# Varying a minibinder against a Helicobacter pylori protein

The target was the tetrahydrofolate dehydrogenase/cyclohydrolase, NAD(P)-binding domain protein of Helicobacter pylori.

Target sequence: MNNLNPEIVEFLHKNNKKMIIEKASNKELELLKDANFKQNIRASLDHDAIAHILKRHGVNSVNVKNGEIPVTNEDIANYRYIINNADAIIRTLDKYDKEAITAFKQINGYAVVVEQAINKKNELALKTMYKNNGSYKNNEVYKAFSSTSLDADAKVRHRLSSYSGAEKNNT

Starting binder sequence: QSSSELSAAIRRAIYERYKRFRKEAEKQYKKQTKELRKNGASDAEFAYLKQDFEDQLDRLFIFYQFGLYRDAQ

Here is the predicted structure of the unmutated complex.
């Protein structure tokens, strides 16, 4: 999309701004079908997400020192492209137990992971982004989903949403 | 033109572009609202159209502010 670039990402970050990017895709709506949202839910990018991502996954971050590839403003500017061209997208809960979706895109020898969560403003807000060497199938979040996925609608970290014991092969 | 006069001219051009895009967005919103009324659209359809319009105005203002920010760099 020609409306989002690294310079605008920097501007949003430094000036404490938020931008509504686009409507959620039909695939995102289907993955979230039983969550509480209006059908015109929109993807959003705010300064808190950018700051969090760069602090945790950017150059000089602890995670990069421990083997992650640095996330840049250019990567963040492309987050919708990554989601819309992902090799896998699964339903998750974010670290605050908000309804989320996590996308995985394989790029040669590394994978990009992007997490978005529903907020109270009917937005699918970017929460985190990181890049790891190797296959996305080695990702712990993806493996947790795969181990529970005899039910294709099962959520990773689904304790609060799975009270009928639908994951037979995991228990 | 002096450096100061050129910078003022650039900022004015950025503002005029923003005004032009805003005016076009308002024109399209009026047209779309009239079409929904003609078609007996639901309250939800009007609310979605209004939210789309407000989102568009917010993006236009962000791009305007970004233009000023970039000029000041």
């Amino acid at each position: 999309m020609n409306n989002l670039n690294p310079e605008i990402v920097e501007f949003l970050h430094k000036n404490n701004k938020k931008m509504i990017i686009e409507k959620a895709s039909n695939k995102e709506l289907e993955l979230l079908k039983d969550a509480n949202f209006k059908q015109n839910i929109r993807a959003s990018l705010d300064h808190d997400a950018i700051a969090h991502i760069l602090k945790r996954h950017g150059v000089n971050s602890v995670n990069v020192k421990n083997g992650e590839i640095p996330v840049t403003n250019e990567d963040i500017a492309n987050y919708r492209y990554i989601i819309n061209n992902a090799d896998a997208i699964i339903r998750t809960l974010d670290k605050y137990d908000k309804e989320a979706i996590t996308a995985f895109k394989q790029i040669n020898g590394y994978a990009v992971v992007v997490e978005q969560a529903i907020n109270k403003k009917n937005e699918l807000a970017l929460k985190t982004m990181y890049k790891n060497n190797g296959s996305y199938k080695n990702n712990e979040v993806y493996k947790a989903f795969s181990s529970t996925s005899l039910d294709a609608d099962a959520k990773v970290r689904h304790r609060l949403s799975s009270y009928s014991g639908a994951e037979k092969n995991n228990t | 033109q002096s450096s100061s006069e050129l910078s003022a001219a650039i900022r004015r051009a950025i503002y005029e572009r923003y005004k032009r895009f805003r005016k076009e967005a308002e024109k399209q919103y009026k047209k779309q609202t009239k079409e929904l009324r003609k078609n007996g659209a639901s309250d939800a359809e009007f609310a979605y159209l209004k939210q789309d319009f407000e989102d568009q105005l917010d993006r236009l203002f962000i791009f305007y502010q970004f233009g000023l920010y970039r000029d000041a760099q």

All structures and binding effects described here were computed, and none was measured.

## The binder's second helix

The first variant combined p.Asp52Glu, p.Phe63Leu and p.Phe66Tyr in the binder's second helix. Asp52 had formed a salt bridge with target Lys23. Phe63 had rested against target Asn3, Ile8 and Met19, and Phe66 against target Glu7, Ile8 and Phe11. This variant was predicted to bind less avidly than the starting design.

Glu52 kept the salt bridge and Tyr66 added a hydrogen bond to target Glu7, but Leu63 only grazed its neighbours, and binder Ile62 and Gln65 lost packing. Looser nonpolar contact may have outweighed the new bond, although no single mutation could be blamed.

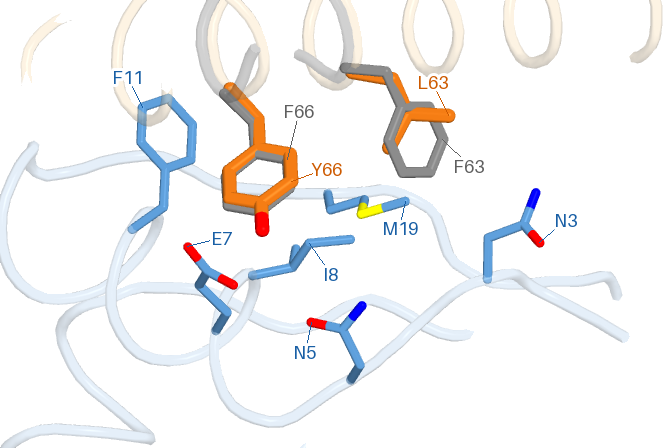
Binder p.Phe66Tyr and p.Phe63Leu near target Glu7, Ile8, Phe11 and Met19, with old side chains in gray, new ones in orange and target residues in blue. Dashes in these pictures mark polar contacts in a single prediction; only those that persist from model to model count as bonds in the text.

Next came p.Asp55Glu with p.Arg59Phe. Asp55 had touched target Ile20 and made a salt bridge with target Arg42, while Arg59 had lain against target Met19 and Ile20. When both were introduced, predicted binding declined sharply. No reliable bound arrangement emerged. The longer acid may have fitted the salt bridge poorly, or the rigid ring may have crowded the target's strand.

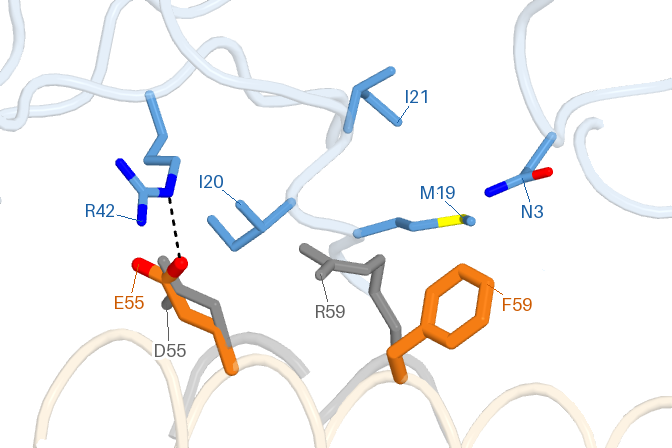
Binder p.Arg59Phe and p.Asp55Glu beside target Met19, Ile20 and Arg42.

The mutation p.Arg59Asn, made alone, shortened the side chain that had touched target Met19 and Ile20. It was expected to leave the binder about as able to bind as before. Asn59 hydrogen-bonded to the backbone of target Ile20, while binder Ile62 lost contact with target Leu12. Neither arginine's length nor its charge seemed essential, but the starting design remained the best so far.

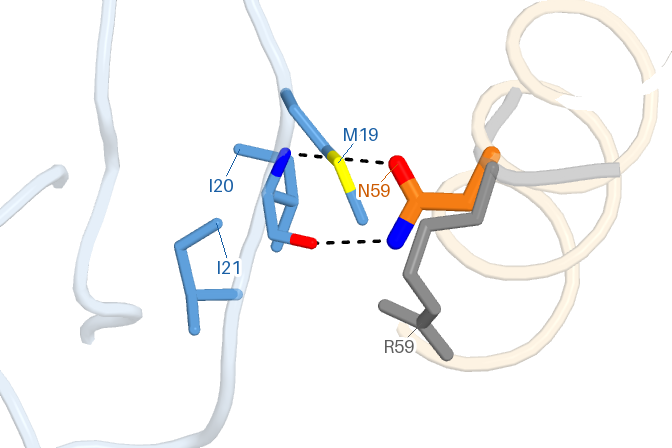
Binder p.Arg59Asn beside target Met19, Ile20 and Ile21.

Another variant paired p.Tyr48His with p.Ile62Gln. Tyr48 had leaned on Asn40 in a target loop, and Ile62 on target Leu12 and Lys17. Predicted affinity turned out far lower, and the binder could not be placed with confidence. A polar amide beside a leucine would give up hydrophobic packing, though the histidine might also have contributed.

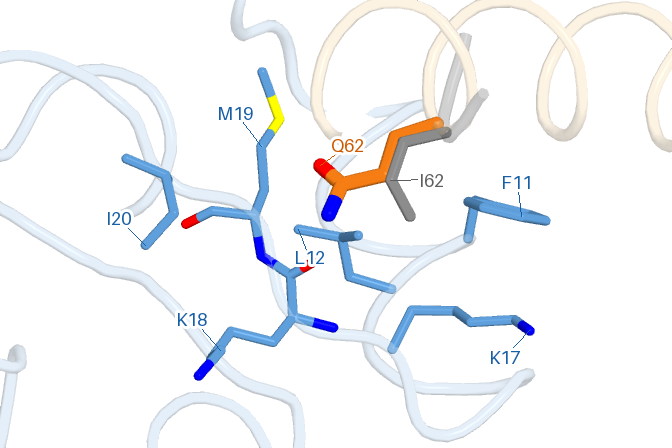
Binder p.Ile62Gln near target Phe11, Leu12 and Lys17, with the variant laid onto the earlier design's pose.

## Around target Phe11

The mutation p.Phe66Tyr was then tested alone, adding a hydroxyl to the ring that had met Glu7, Ile8 and Phe11 on the target's helix. With it in place, modelled binding was weaker than for the best design so far. Tyr66 kept the same neighbours, and binder Arg59 lost contact with target Ile20. The contacts did not clearly explain the decline, but a hydroxyl is costly to shield from water without a bonding partner.

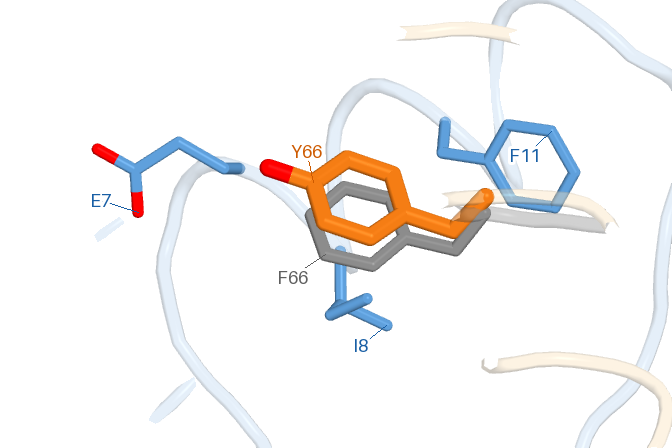
Binder p.Phe66Tyr against target Glu7, Ile8 and Phe11.

With p.Ile62Asp, a short acid replaced the branched hydrocarbon that had touched target Leu12 and Lys17. The computation gave much weaker binding, with no dependable model of the complex. Although a lysine lay nearby, this site probably needed nonpolar bulk more than a complementary charge. Aspartate also tends to destabilize the middle of a helix.

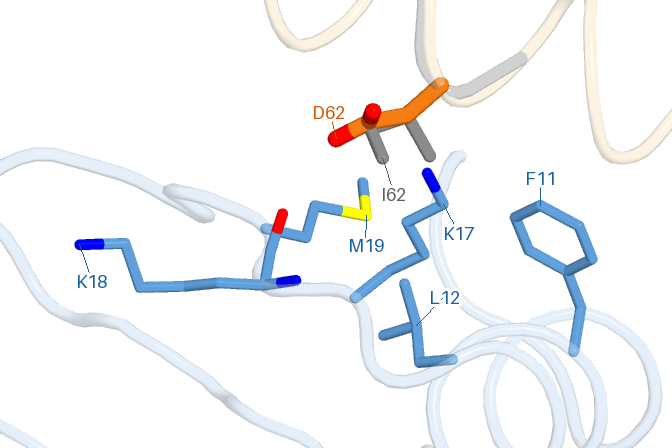
Binder p.Ile62Asp near target Leu12, Lys17 and Met19, with the variant laid onto the earlier design's pose.

The pair p.Gln65Asn and p.Phe66Asp altered neighbouring residues that had both touched target Phe11, with Phe66 also reaching target Glu7 and Ile8. This variant was predicted to bind far less avidly than the best design so far. Its position on the target was uncertain. Shortening both side chains probably uncovered the target's ring, and Asp66 would have brought a like charge near target Glu7.

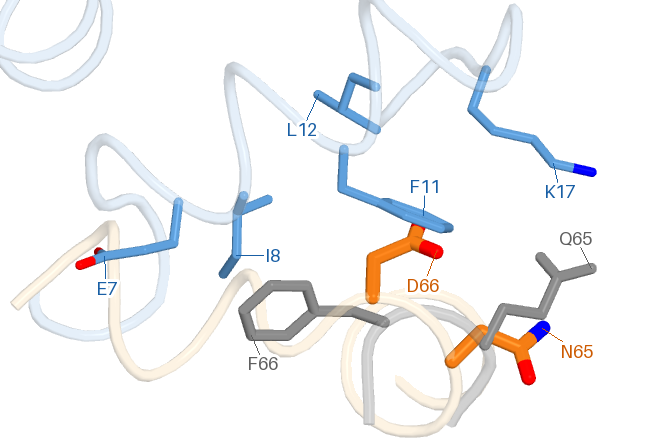
Binder p.Phe66Asp and p.Gln65Asn near target Glu7, Ile8 and Phe11, with the variant laid onto the earlier design's pose.

Then p.Arg59Lys was combined with p.Phe66Ala, changing the residues that had faced target Met19 and Ile20 and target Glu7, Ile8 and Phe11, respectively. Once they were introduced, computed binding fell steeply, again without a trustworthy complex. Since position 59 had tolerated asparagine, losing the ring at 66 was the likelier cause, though this was not isolated.

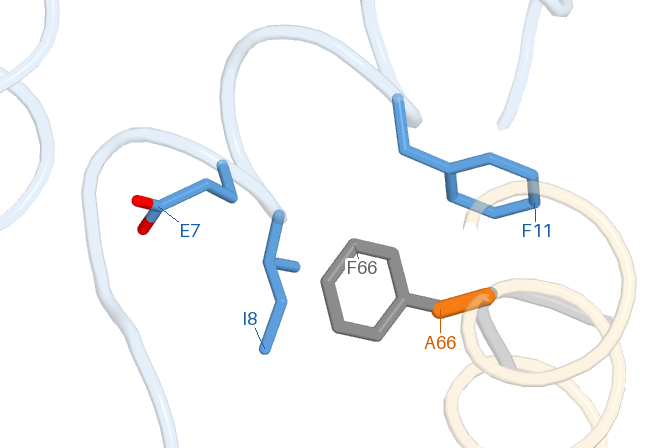
Binder p.Phe66Ala near target Glu7, Ile8 and Phe11, with the variant laid onto the earlier design's pose.

## Target Asn40, Lys17 and the neighbouring helix

The next variant carried p.Tyr48Asn and p.Gln65Glu. Tyr48 had rested on target Asn40, and Gln65 on target Phe11. Together, the mutations were predicted to leave the binder better able to bind, and this became the best design so far.

Glu65 still touched target Phe11 and added a salt bridge to target Lys17. Asn48 only brushed target Asn40, but binder Gln51 gained hydrogen bonds to that residue's backbone and to target Arg42. Glutamate offered glutamine's shape with a useful charge, and the smaller residue at 48 may have let the helix settle closer. Either could have accounted for the gain.

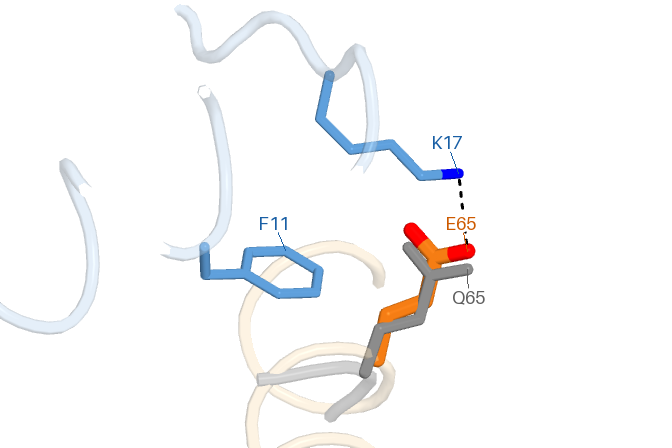
Binder p.Gln65Glu beside target Phe11 and Lys17.

On this new background, p.Ile62Tyr put a large ring where isoleucine had met target Leu12 and Lys17. Computed affinity came out much lower, and no convincing bound arrangement was found. Together with the aspartate result, this suggested a snug site with little tolerance for extra bulk or polar groups.

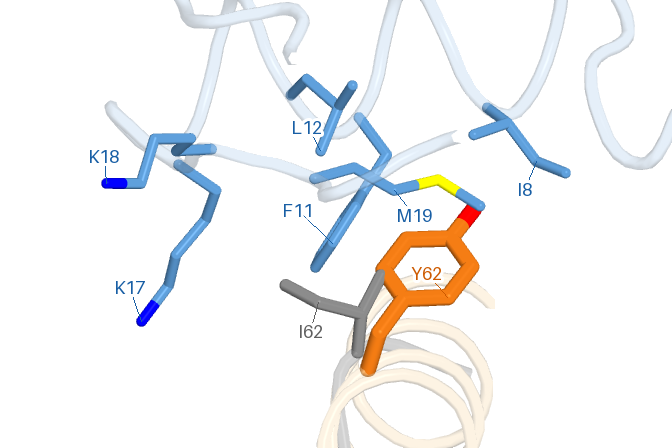
Binder p.Ile62Tyr near target Phe11, Leu12, Lys17 and Met19.

The combination of p.Phe63Leu and p.Phe66His replaced both phenylalanines. Phe63 now touched target Met1, Ile8 and Met19, while Phe66 still covered target Glu7, Ile8 and Phe11. With these mutations in place, predicted binding was far weaker than for the best design so far.

His66 kept the same partners, but Leu63 reached only target Asn3 and Ile8, and binder Gln51 lost its hydrogen bond to target Arg42. A smaller side chain and a more polar ring probably buried less hydrophobic surface.

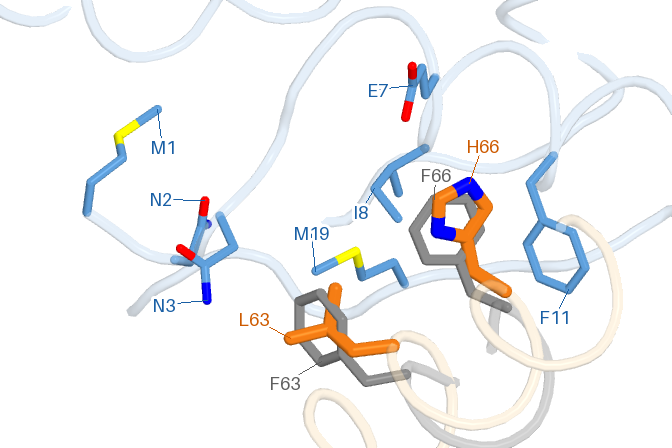
Binder p.Phe66His and p.Phe63Leu near target Met1, Ile8, Phe11 and Met19.

A related variant paired p.Phe63Leu with p.Phe66Met, replacing the same rings around target Ile8 with nonpolar chains. Here the calculation gave much weaker binding. Met66 retained the old neighbours, while Leu63 touched only target Ile8. Binder Arg59 gained a hydrogen bond to the backbone of target Ile20, and binder Ile62 reached target Phe11. Hydrophobicity alone seemed insufficient, perhaps because flat rings filled the surface better.

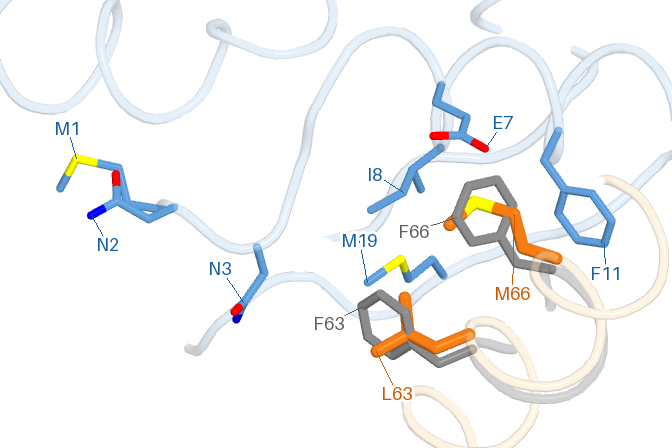
Binder p.Phe66Met and p.Phe63Leu near target Glu7, Ile8, Phe11 and Met19.

## The target loop from Lys38 to Asn40

The mutation p.Ala44Ile enlarged a residue early in the second helix that had made no consistent contact with the target. The variant was predicted to bind more avidly and became the best design so far. Ile44 lay against target Lys38, while binder Arg59 lost contact with target Met19. A lysine's stem is hydrocarbon, so isoleucine probably extended the interface by reaching it.

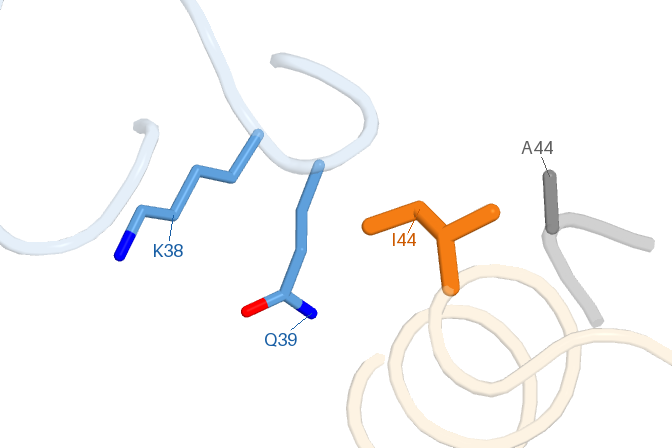
Binder p.Ala44Ile beside target Lys38 and Gln39.

Next, p.Asn48His accompanied p.Glu65Ala. By then Asn48 touched target Gln39 and Asn40 and hydrogen-bonded to the latter's backbone. Glu65 rested on target Phe11 and paired with target Lys17. When the mutations were introduced, modelled binding dropped sharply, leaving no credible placement. Alanine could not form the salt bridge, and histidine may have fitted the loop poorly, but their effects could not be separated.

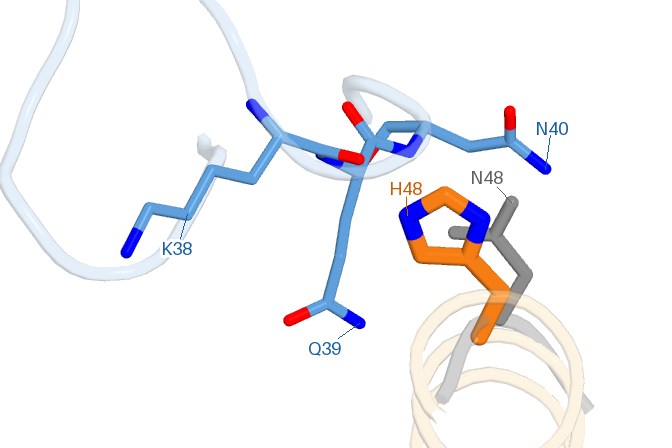
Binder p.Asn48His near target Lys38, Gln39 and Asn40, with the variant laid onto the earlier design's pose.

## The binder's C-terminal turns and first helix

Another variant brought together p.Ile62Leu, p.Gly67Ser and p.Tyr69Trp. Ile62 had touched target Leu12 and Lys17, Tyr69 had touched target Phe11, and Gly67 had no lasting target contact. The combination was expected to leave the binder better able to bind, making it the best design so far.

Leu62 kept the old partners and also reached target Phe11 and Met19. Trp69 spread across target Glu10 and Phe11, whereas binder Phe63 lost contact with target Asn3 and Met19. Leucine's different branching and tryptophan's broader ring probably fitted the surface more fully. Ser67 stayed clear of the target but may have steadied the helix. None was tested alone.

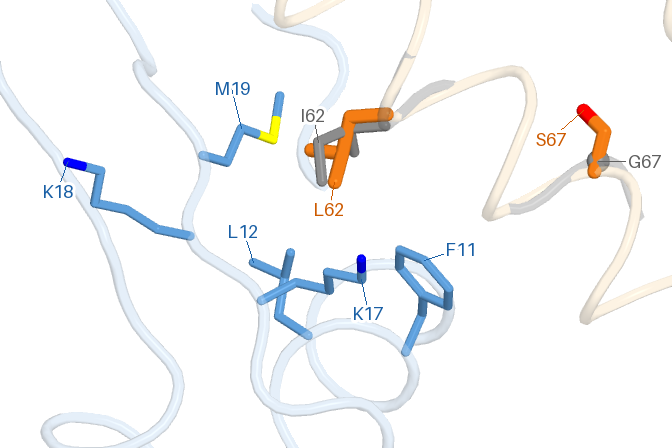
Binder p.Ile62Leu and p.Gly67Ser, shown with target Phe11, Leu12, Lys17 and Met19.

In the binder's first helix, p.Glu26Leu and p.Lys27Arg changed residues with no steady hold on the target. Predicted affinity turned out essentially unchanged. The new side chains also stayed out of the interface, which probably explained the result, and they were not carried forward.

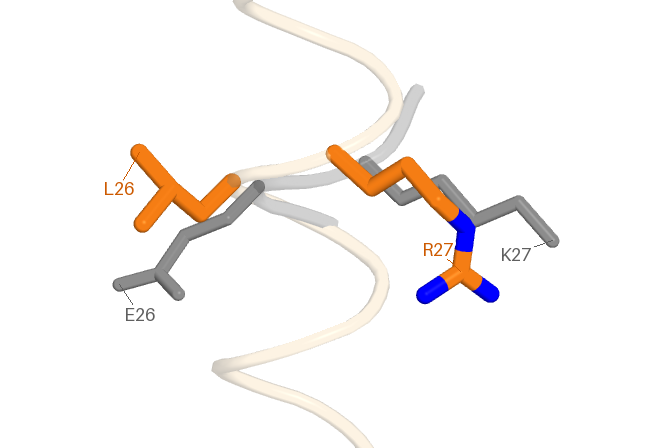
Binder p.Glu26Leu and p.Lys27Arg, with no target residue close enough to be drawn.

## What the target favored

The best design overall carried p.Ala44Ile, p.Tyr48Asn, p.Ile62Leu, p.Gln65Glu, p.Gly67Ser and p.Tyr69Trp. It was predicted to bind far better than the starting design, with a confidently modelled interface.

Final binder sequence: QSSSELSAAIRRAIYERYKRFRKEAEKQYKKQTKELRKNGASDIEFANLKQDFEDQLDRLFLFYEFSLWRDAQ

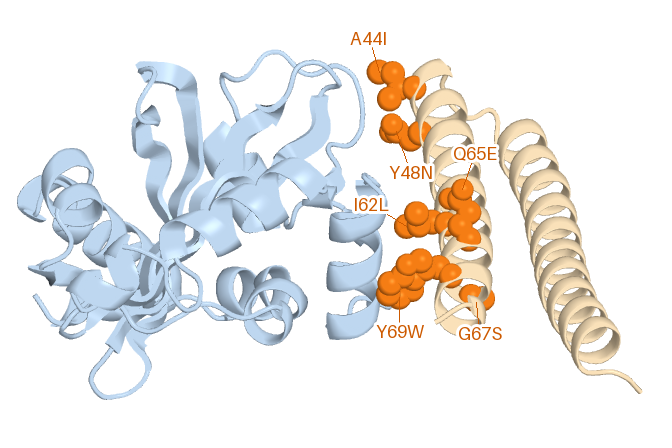
The whole final complex, with the target in pale blue, the binder in pale orange and side chains that differ from the start as orange spheres.

The predictions favored a binder helix that covered the hydrophobic surface around target Ile8, Phe11, Leu12 and Met19. That meant a medium-sized aliphatic residue at binder position 62, phenylalanine at 66 and a broad aromatic ring at 69. Keeping Phe63 also looked prudent, although it was never changed alone and was not among the final model's main contacts.

Complementary charges flanked this patch. Binder Glu65, Asp55 and Asp52 paired with target Lys17, Arg42 and Lys23, respectively, and binder Arg70 with target Glu7. At the target's loop, the models favored the amides of binder Asn48 and Gln51, which bonded to the backbone of target Asn40, beside binder Ala47 against target Gln39. Isoleucine was favored at binder position 44, though its contact with target Lys38 was not evident in the final model.

The predictions argued against an acid or a bulky ring at binder position 62, against even an added hydroxyl at 66, and, less directly, against shrinking Phe66, shortening residue 65 or placing histidine at 48.